# Substitutions in a minibinder against a polyketide cyclase

Target, a polyketide cyclase from the Terrabacteria group: MPRASNTIVIDRPCGEVFDFLADSENDPQWRPGVLDIKRMSGDGIGAVYKQGVKGPFGRRIDADFERSELEAPSLIGFRALSGPVRPAGRYELADEGGRTRVTFSLEAEPRGFSKLISPLIARTMGSEVRALDRLGEVLARRTPGP

Starting binder: SAVENVKKAIKYLAEFGPPLTKEEVRQIAENMVQMLKDEGATEDMLRAVFKEFAYRGKRSALIREVARELTKVARENGIKAEGLAKEAGFSN

Backbone model:
């Protein structure tokens, strides 16, 4: 099964990192491929987000998803609601002496036609988890809230 | 079906496919041939697939490249696709 993951350590408390990531409307700040995102319904587990991501030639691709896991301050999960590849993703946070270790992982179970384009799926998932490096840069530059 | 899935993949690559390496194109072609083989790789199936390649290949160099590679892979697997490929414009 296609899988990708990336792990970074952020010099910020776990609760702060969790709160930032749990609000997926923050994602454009660190995921360069996100064109737009808005929470359309729900709150917490079951919340539905409408998301557009950048595709080839600047086209918008629908990438709507649902919050599937939310356990403060250590676990945030989501799953795609539509599309030819329906990945599931997870952020796992661990406290490391006042710093936060974040692992972002994606997995997909391609079916039908998506099995045929497996090299593209793998490349895309790798690129998505590597965006986590930008999260570290973004949070390092912020002044922590009170 | 295999034909439906191959046609969907062709459409997806034509609309959203980035530039691909020769190795990536080869792997996609191999995946398509294998799925078609699993359902018999009949002449009717291949005709439908090459019709889609011809349609999408008019505006996509990537699709033309995949079609040519699929033809090579089919030959390597004992599947006679060269006539259909030629009719669709993929003779080399």
């Amino acid at each position: 099964m296609p899988r990708a993951s990336n792990t970074i350590v952020i010099d910020r408390p776990c609760g702060e990192v969790f709160d930032f990531l749990a609000d997926s409307e923050n994602d454009p700040q660190w995921r360069p491929g996100v064109l737009d995102i808005k929470r359309m319904s729900g709150d917490g587990i079951g919340a539905v987000y409408k998301q557009g991501v950048k595709g080839p030639f600047g086209r918008r691709i629908d990438a709507d998803f649902e919050r599937s896991e939310l356990e403060a301050p250590s676990l945030i999960g989501f799953r795609a609601l539509s599309g030819p590849v329906r990945p599931a993703g997870r952020y796992e946070l661990a406290d490391e002496g006042g710093r936060t270790r974040v692992t972002f992982s994606l997995e997909a179970e391609p079916r039908g036609f998506s099995k045929l384009i497996s090299p593209l799926i793998a490349r895309t998932m790798g690129s998505e988890v590597r965006a986590l490096d930008r999260l570290g840069e973004v949070l390092a530059r912020r002044t922590p809230g009170p | 079906s295999a034909v439906e899935n191959v046609k969907k993949a062709i459409k997806y690559l034509a609309e959203f496919g980035p530039p691909l390496t020769k190795e990536e194109v080869r792997q996609i072609a191999e995946n398509m041939v294998q799925m078609l083989k699993d359902e018999g790789a009949t002449e009717d199936m291949l005709r439908a697939v090459f019709k889609e390649f011809a349609y999408r290949g008019k505006r996509s160099a990537l699709i033309r490249e995949v079609a040519r590679e699929l033809t090579k892979v089919a030959r390597e697997n004992g599947i006679k696709a060269e006539g259909l490929a030629k009719e669709a414009g993929f003779s080399n």

Every structure and binding outcome below was computed, and none was measured.

## Variant 1: N5D

The binder bearing N5D was predicted to engage the target about as tightly as the starting design, which remained the running best. In the binder's first helix, asparagine and aspartate both rested against target G112 and F113 and hydrogen-bonded to the F113 backbone. Their similar shapes probably made the exchange easy, despite the added charge.

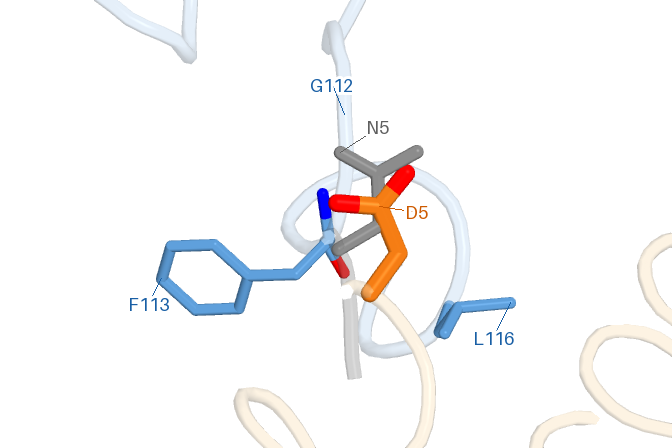
N5D beside target G112, F113 and L116, with the old side chain gray, the new one orange and target residues blue. The close-ups each come from a single predicted structure, whose polar contacts are dashed; the description keeps to bonds found in a majority of the models.

## Variant 2: K8P/F16L/I28Y

K8P/F16L/I28Y brought a steep decline in predicted affinity from the running best. Binder K8 had touched target F113, loop residue F16 had met target P56 and I61, and I28 in helix 2 had met target P119. The variant could not be placed reliably. Proline may have disrupted helix 1, or tyrosine crowded the interface, but the effects were not separated.

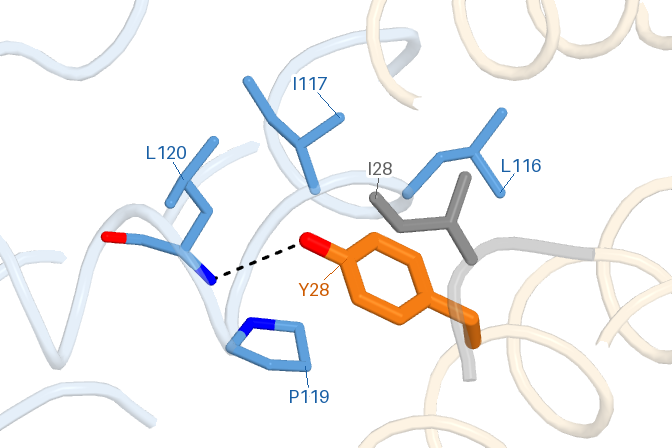
I28Y with target L116, I117, P119 and L120.

## Variant 3: Y12D/P19G

With Y12D/P19G, the binder ranked higher in the predictions and became the running best. In helix 1, Y12 had lain against target P84, F113, I117 and L120, whereas the smaller D12 touched target F57 and F113. Loop residue G19 kept proline's backbone hydrogen bond to target R123.

Binder L13 left target I117 and binder F16 left target P56 and I61, both now meeting target F57, while binder L20 reached target L120. Removing the bulky ring or loosening the loop may have allowed this resettling.

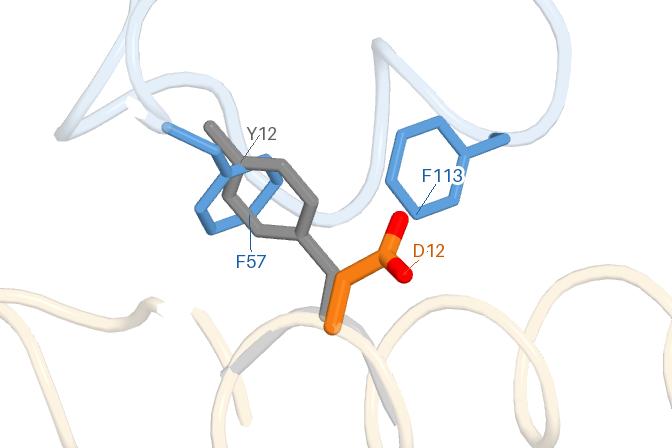
Y12D with target F57 and F113, the old binder overlaid on the new pose.

## Variant 4: L13K

L13K was predicted to make a far worse binder than the running best. The helix 1 leucine had leaned on target F57, and no dependable pose emerged with lysine. Burying a charge beside that aromatic ring would plausibly be costly.

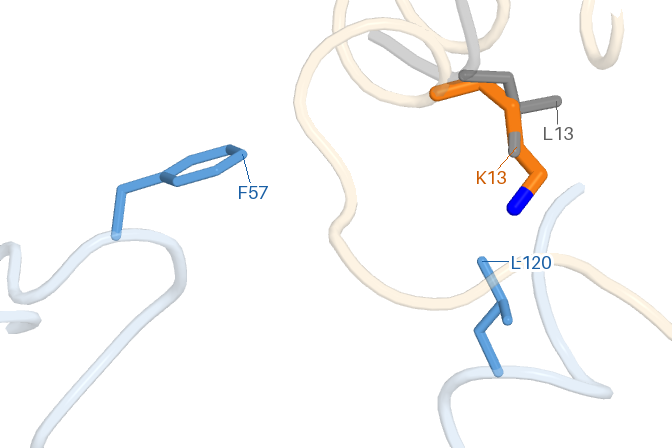
L13K near target F57 and L120.

## Variant 5: L13Y

L13Y left the modelled strength of the interaction about level with the running best, so leucine stayed. Tyrosine retained target F57, added I117 and L120, and hydrogen-bonded to the target's L116 backbone. However, binder N31 lost its bond to that backbone, and binder L20 lost target L120. The gains and losses may have cancelled.

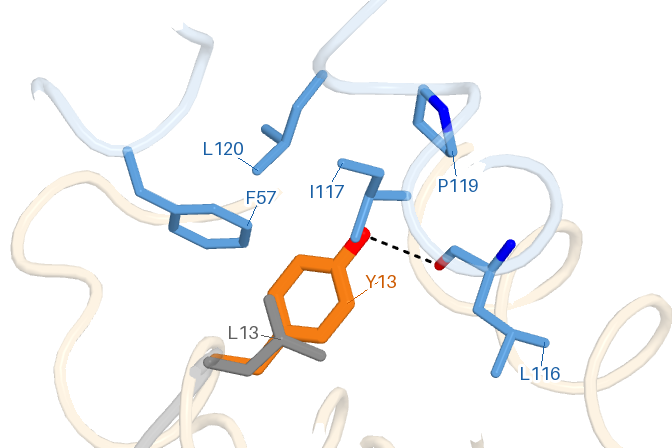
L13Y among target F57, L116, I117, P119 and L120.

## Variant 6: G19E/M32L/M35N

The predicted affinity conferred by G19E/M32L/M35N trailed that of the running best. Binder E19 kept the backbone bond to target R123, and both helix 2 positions still touched target L116, but N35 lacked methionine's contact with target G112. Binder D12 and L13 traded target F57 for I117, and binder A9 lost target F113. A short polar residue at 35 may suit this nonpolar patch poorly, though it was not tested alone.

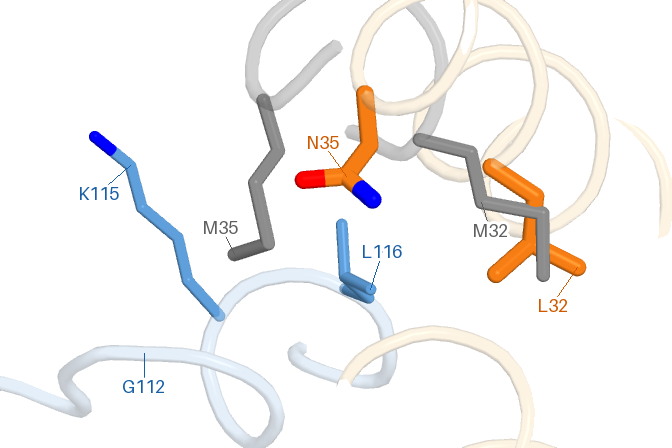
M35N and M32L beside target G112, K115 and L116.

## Variant 7: K8Q/M35F

The binder bearing K8Q/M35F was expected to hold the target less tightly than the running best. Binder Q8 preserved the contact with target F113, while F35 kept target L116 but lost G112. Binder D12, L13 and F16 all left target F57, for I117 or P56 on the target. Giving up that aromatic surface may have contributed to the decline.

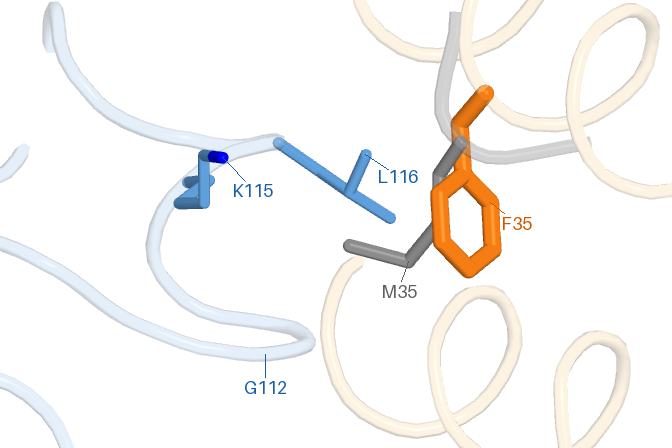
M35F with target G112, K115 and L116.

## Variant 8: F16M/P18G/M35I

F16M/P18G/M35I lowered computed affinity relative to the running best. In the binder's loop, M16 kept target F57 and exchanged R59 for L120, while G18 lost proline's hold on target L120. Binder I35 touched target L116 but no longer G112, and binder A9 lost target L116. A new salt bridge from binder E15 to target R59 apparently could not offset the lost packing.

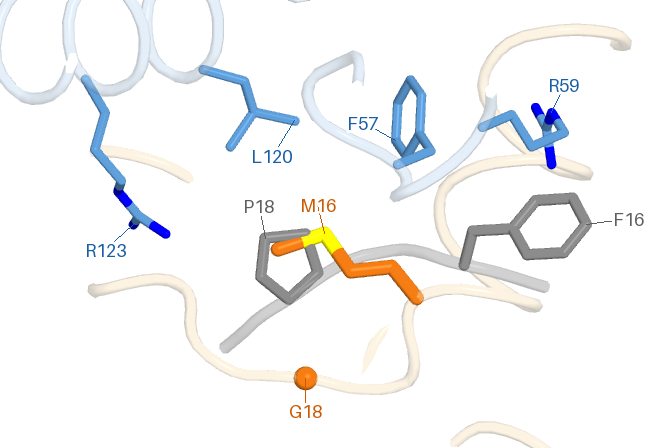
F16M and P18G near target F57, R59, L120 and R123.

## Variant 9: K8L/M32F

With K8L/M32F, the binder was predicted to rank far below the running best. Like the residues they replaced, L8 touched target F113 and F32 touched target L116, so the direct contacts explained little. Elsewhere, binder A9 lost target F113 and binder L13 moved from target F57 to I117, suggesting a less favorable seating of helix 1.

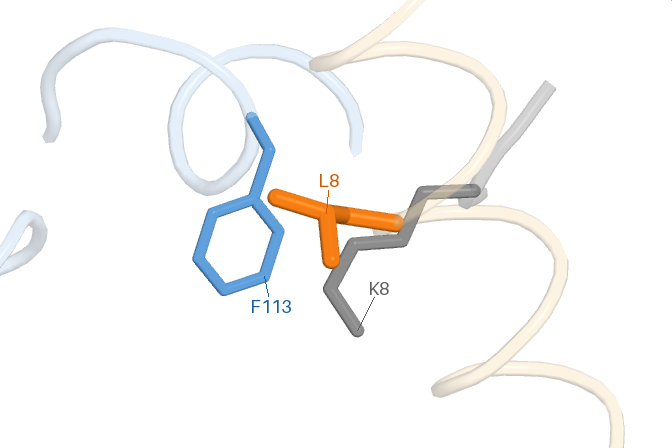
K8L beside target F113.

## Variant 10: E24A/N31D

E24A/N31D gave a much poorer predicted binder than the running best, without a trustworthy pose. In helix 2, E24 had touched target P119 and formed a salt bridge with target R123. Binder N31 had hydrogen-bonded to target S118 and the backbone of target K115 and L116. Alanine cannot form a salt bridge, and a charged aspartate side chain cannot donate hydrogen bonds, so either substitution could have been damaging.

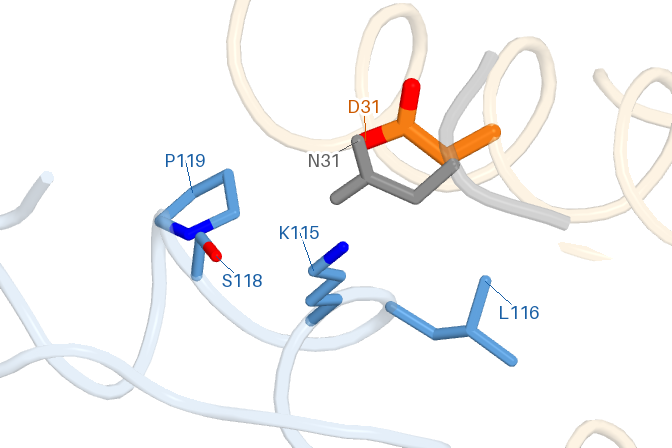
N31D with target K115, L116, S118 and P119.

## Variant 11: M35F

M35F alone severely undermined the modelled interaction compared with the running best. The ring kept methionine's contact with target L116 but lost G112. Binder A9 also lost target F113, and binder L13 exchanged target F57 for I117. In this background, a rigid ring in place of a flexible chain seemed to disturb packing well beyond its own site.

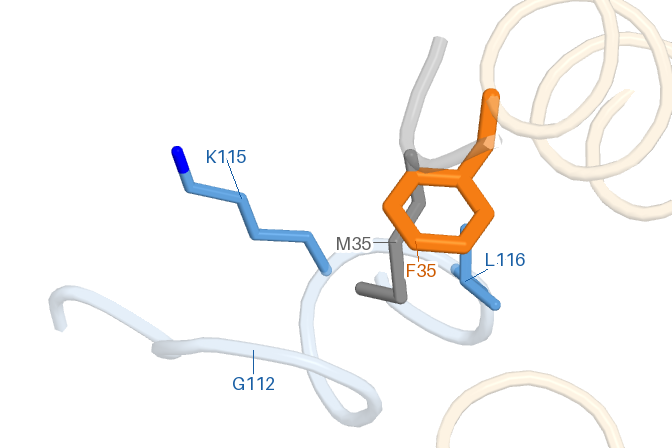
M35F beside target G112, K115 and L116.

## Variant 12: N5T/P18V/M35Y

The affinity computed for N5T/P18V/M35Y fell short of the running best. Binder T5 and Y35 kept target F113 and L116, respectively, but both lost target G112. Binder V18 only grazed target R123, where proline had rested on L120. Binder D12, L13 and F16 again left target F57, so the cost may have been spread across the interface.

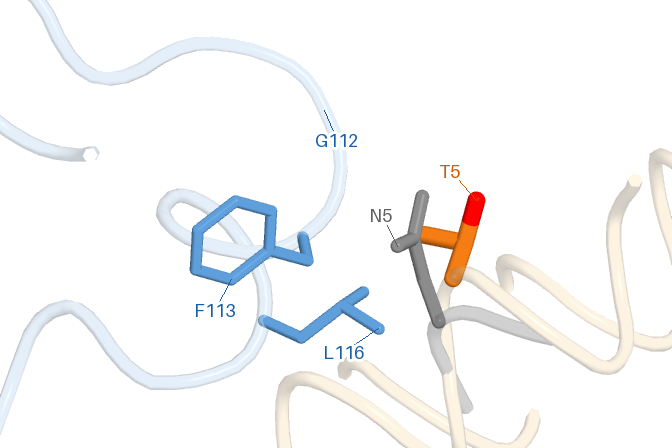
N5T near target G112, F113 and L116.

## Variant 13: A9L/M35F/L70F

The binder bearing A9L/M35F/L70F was predicted to engage the target more tightly and became the running best. In helix 1, L9 kept alanine's contacts with target F113 and L116 and also reached I117. Binder F35 now covered target K115 as well as G112 and L116. Position 70, in helix 4, made no steady target contact with either side chain.

Since M35F alone had been harmful, its effect apparently depended on its companions. The larger L9 may have seated the binder so that the ring fitted, although an indirect contribution from F70 could not be excluded.

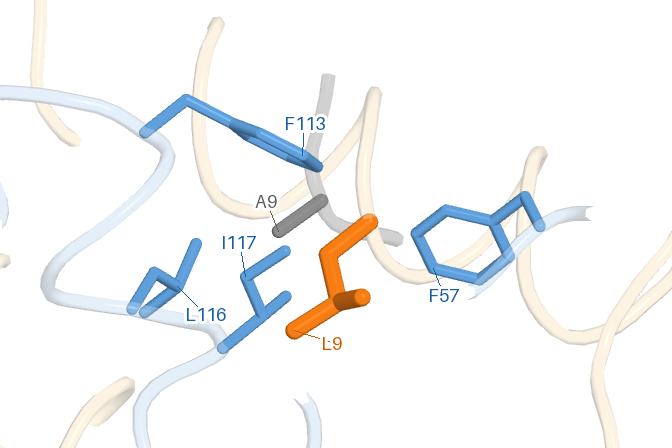
A9L among target F57, F113, L116 and I117.

## Variant 14: I28L

I28L improved predicted affinity over the running best and was carried forward. Leucine kept isoleucine's contact with target P119 and added I117. Binder L9 gained target F57, while binder L20 lost target L120. Because the two side chains are isomers, the benefit probably came from shape: leucine branches farther from the backbone and also sits more comfortably in a helix.

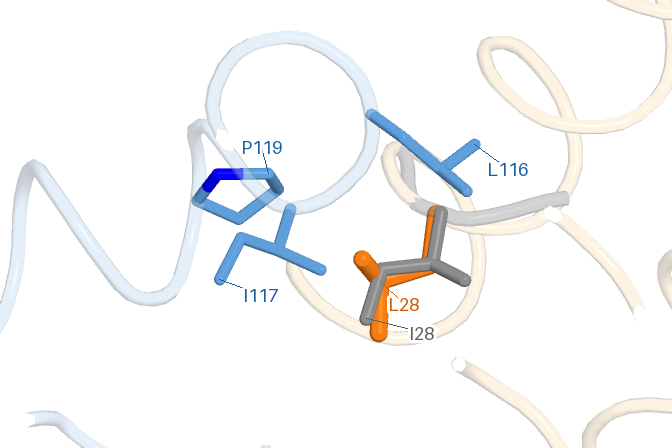
I28L with target L116, I117 and P119.

## Variant 15: F16L/E24R

With F16L/E24R, the binder fell far below the running best in predicted binding. Binder L16 retained target F57 but lost L120, and binder L28 shifted from target I117 to L120. R24 lost glutamate's contact with target P119 and replaced the salt bridge to target R123 with a close pairing of positive charges. Repulsion was a likely cause, though the smaller loop residue may have shared the blame.

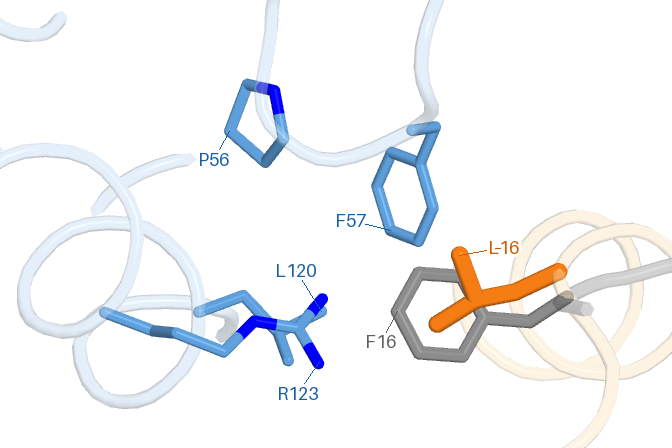
F16L near target P56, F57, L120 and R123.

## Variant 16: L28W

L28W was computed to be a far weaker binder than the running best. Leucine had fitted against target I117 and P119, whereas the tryptophan variant had no reliable placement. The ring was probably too large for this site, consistent with the earlier variant containing I28Y.

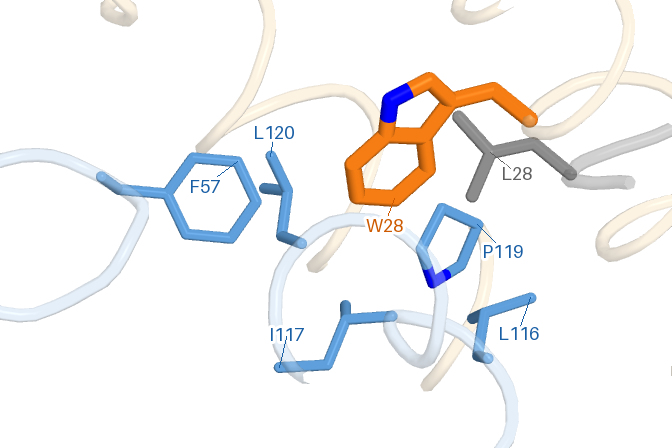
L28W among target F57, L116, I117, P119 and L120.

## The final design

Variant 14 was the best overall, carrying A9L/Y12D/P19G/I28L/M35F/L70F. It was predicted to bind far better than the starting design, with a confidently modelled interface.

Final binder: SAVENVKKLIKDLAEFGPGLTKEEVRQLAENMVQFLKDEGATEDMLRAVFKEFAYRGKRSALIREVAREFTKVARENGIKAEGLAKEAGFSN

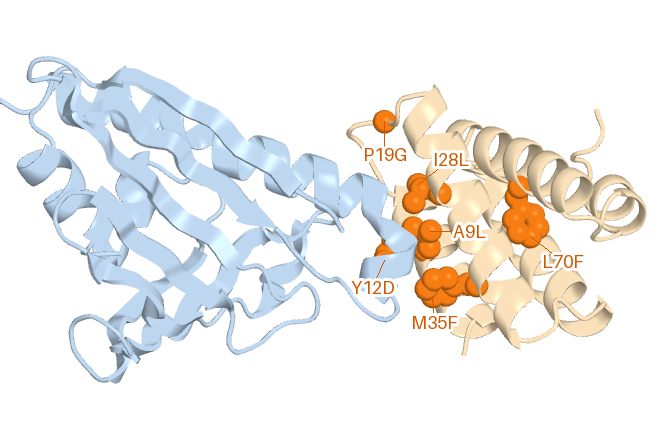
The final complex, with the target pale blue, the binder pale orange and side chains that differ from the start as orange spheres.

## What this target wants from a binder

The predictions favored nonpolar coverage of target F57, F113, L116, I117, P119 and L120. On the binder, that meant leucine at 9 and 28, leucine or tyrosine at 13, and phenylalanine at 16. Phenylalanine at 35 was favored only alongside A9L/L70F. Aspartate at 12, introduced with glycine at 19, touched target F57 and in the final design formed a salt bridge with target R59.

The favored designs also kept their polar anchors: binder E24 and the backbone of binder residue 19 held target R123, while the amide of binder N31 bonded to target S118 and the L116 backbone.

The predictions disfavored lysine at binder position 13, tryptophan at 28 and M35F on its own. Combined substitutions argued, less directly, against proline at 8, replacing binder P18, E24 or N31, and drawing helix 1 away from target F57.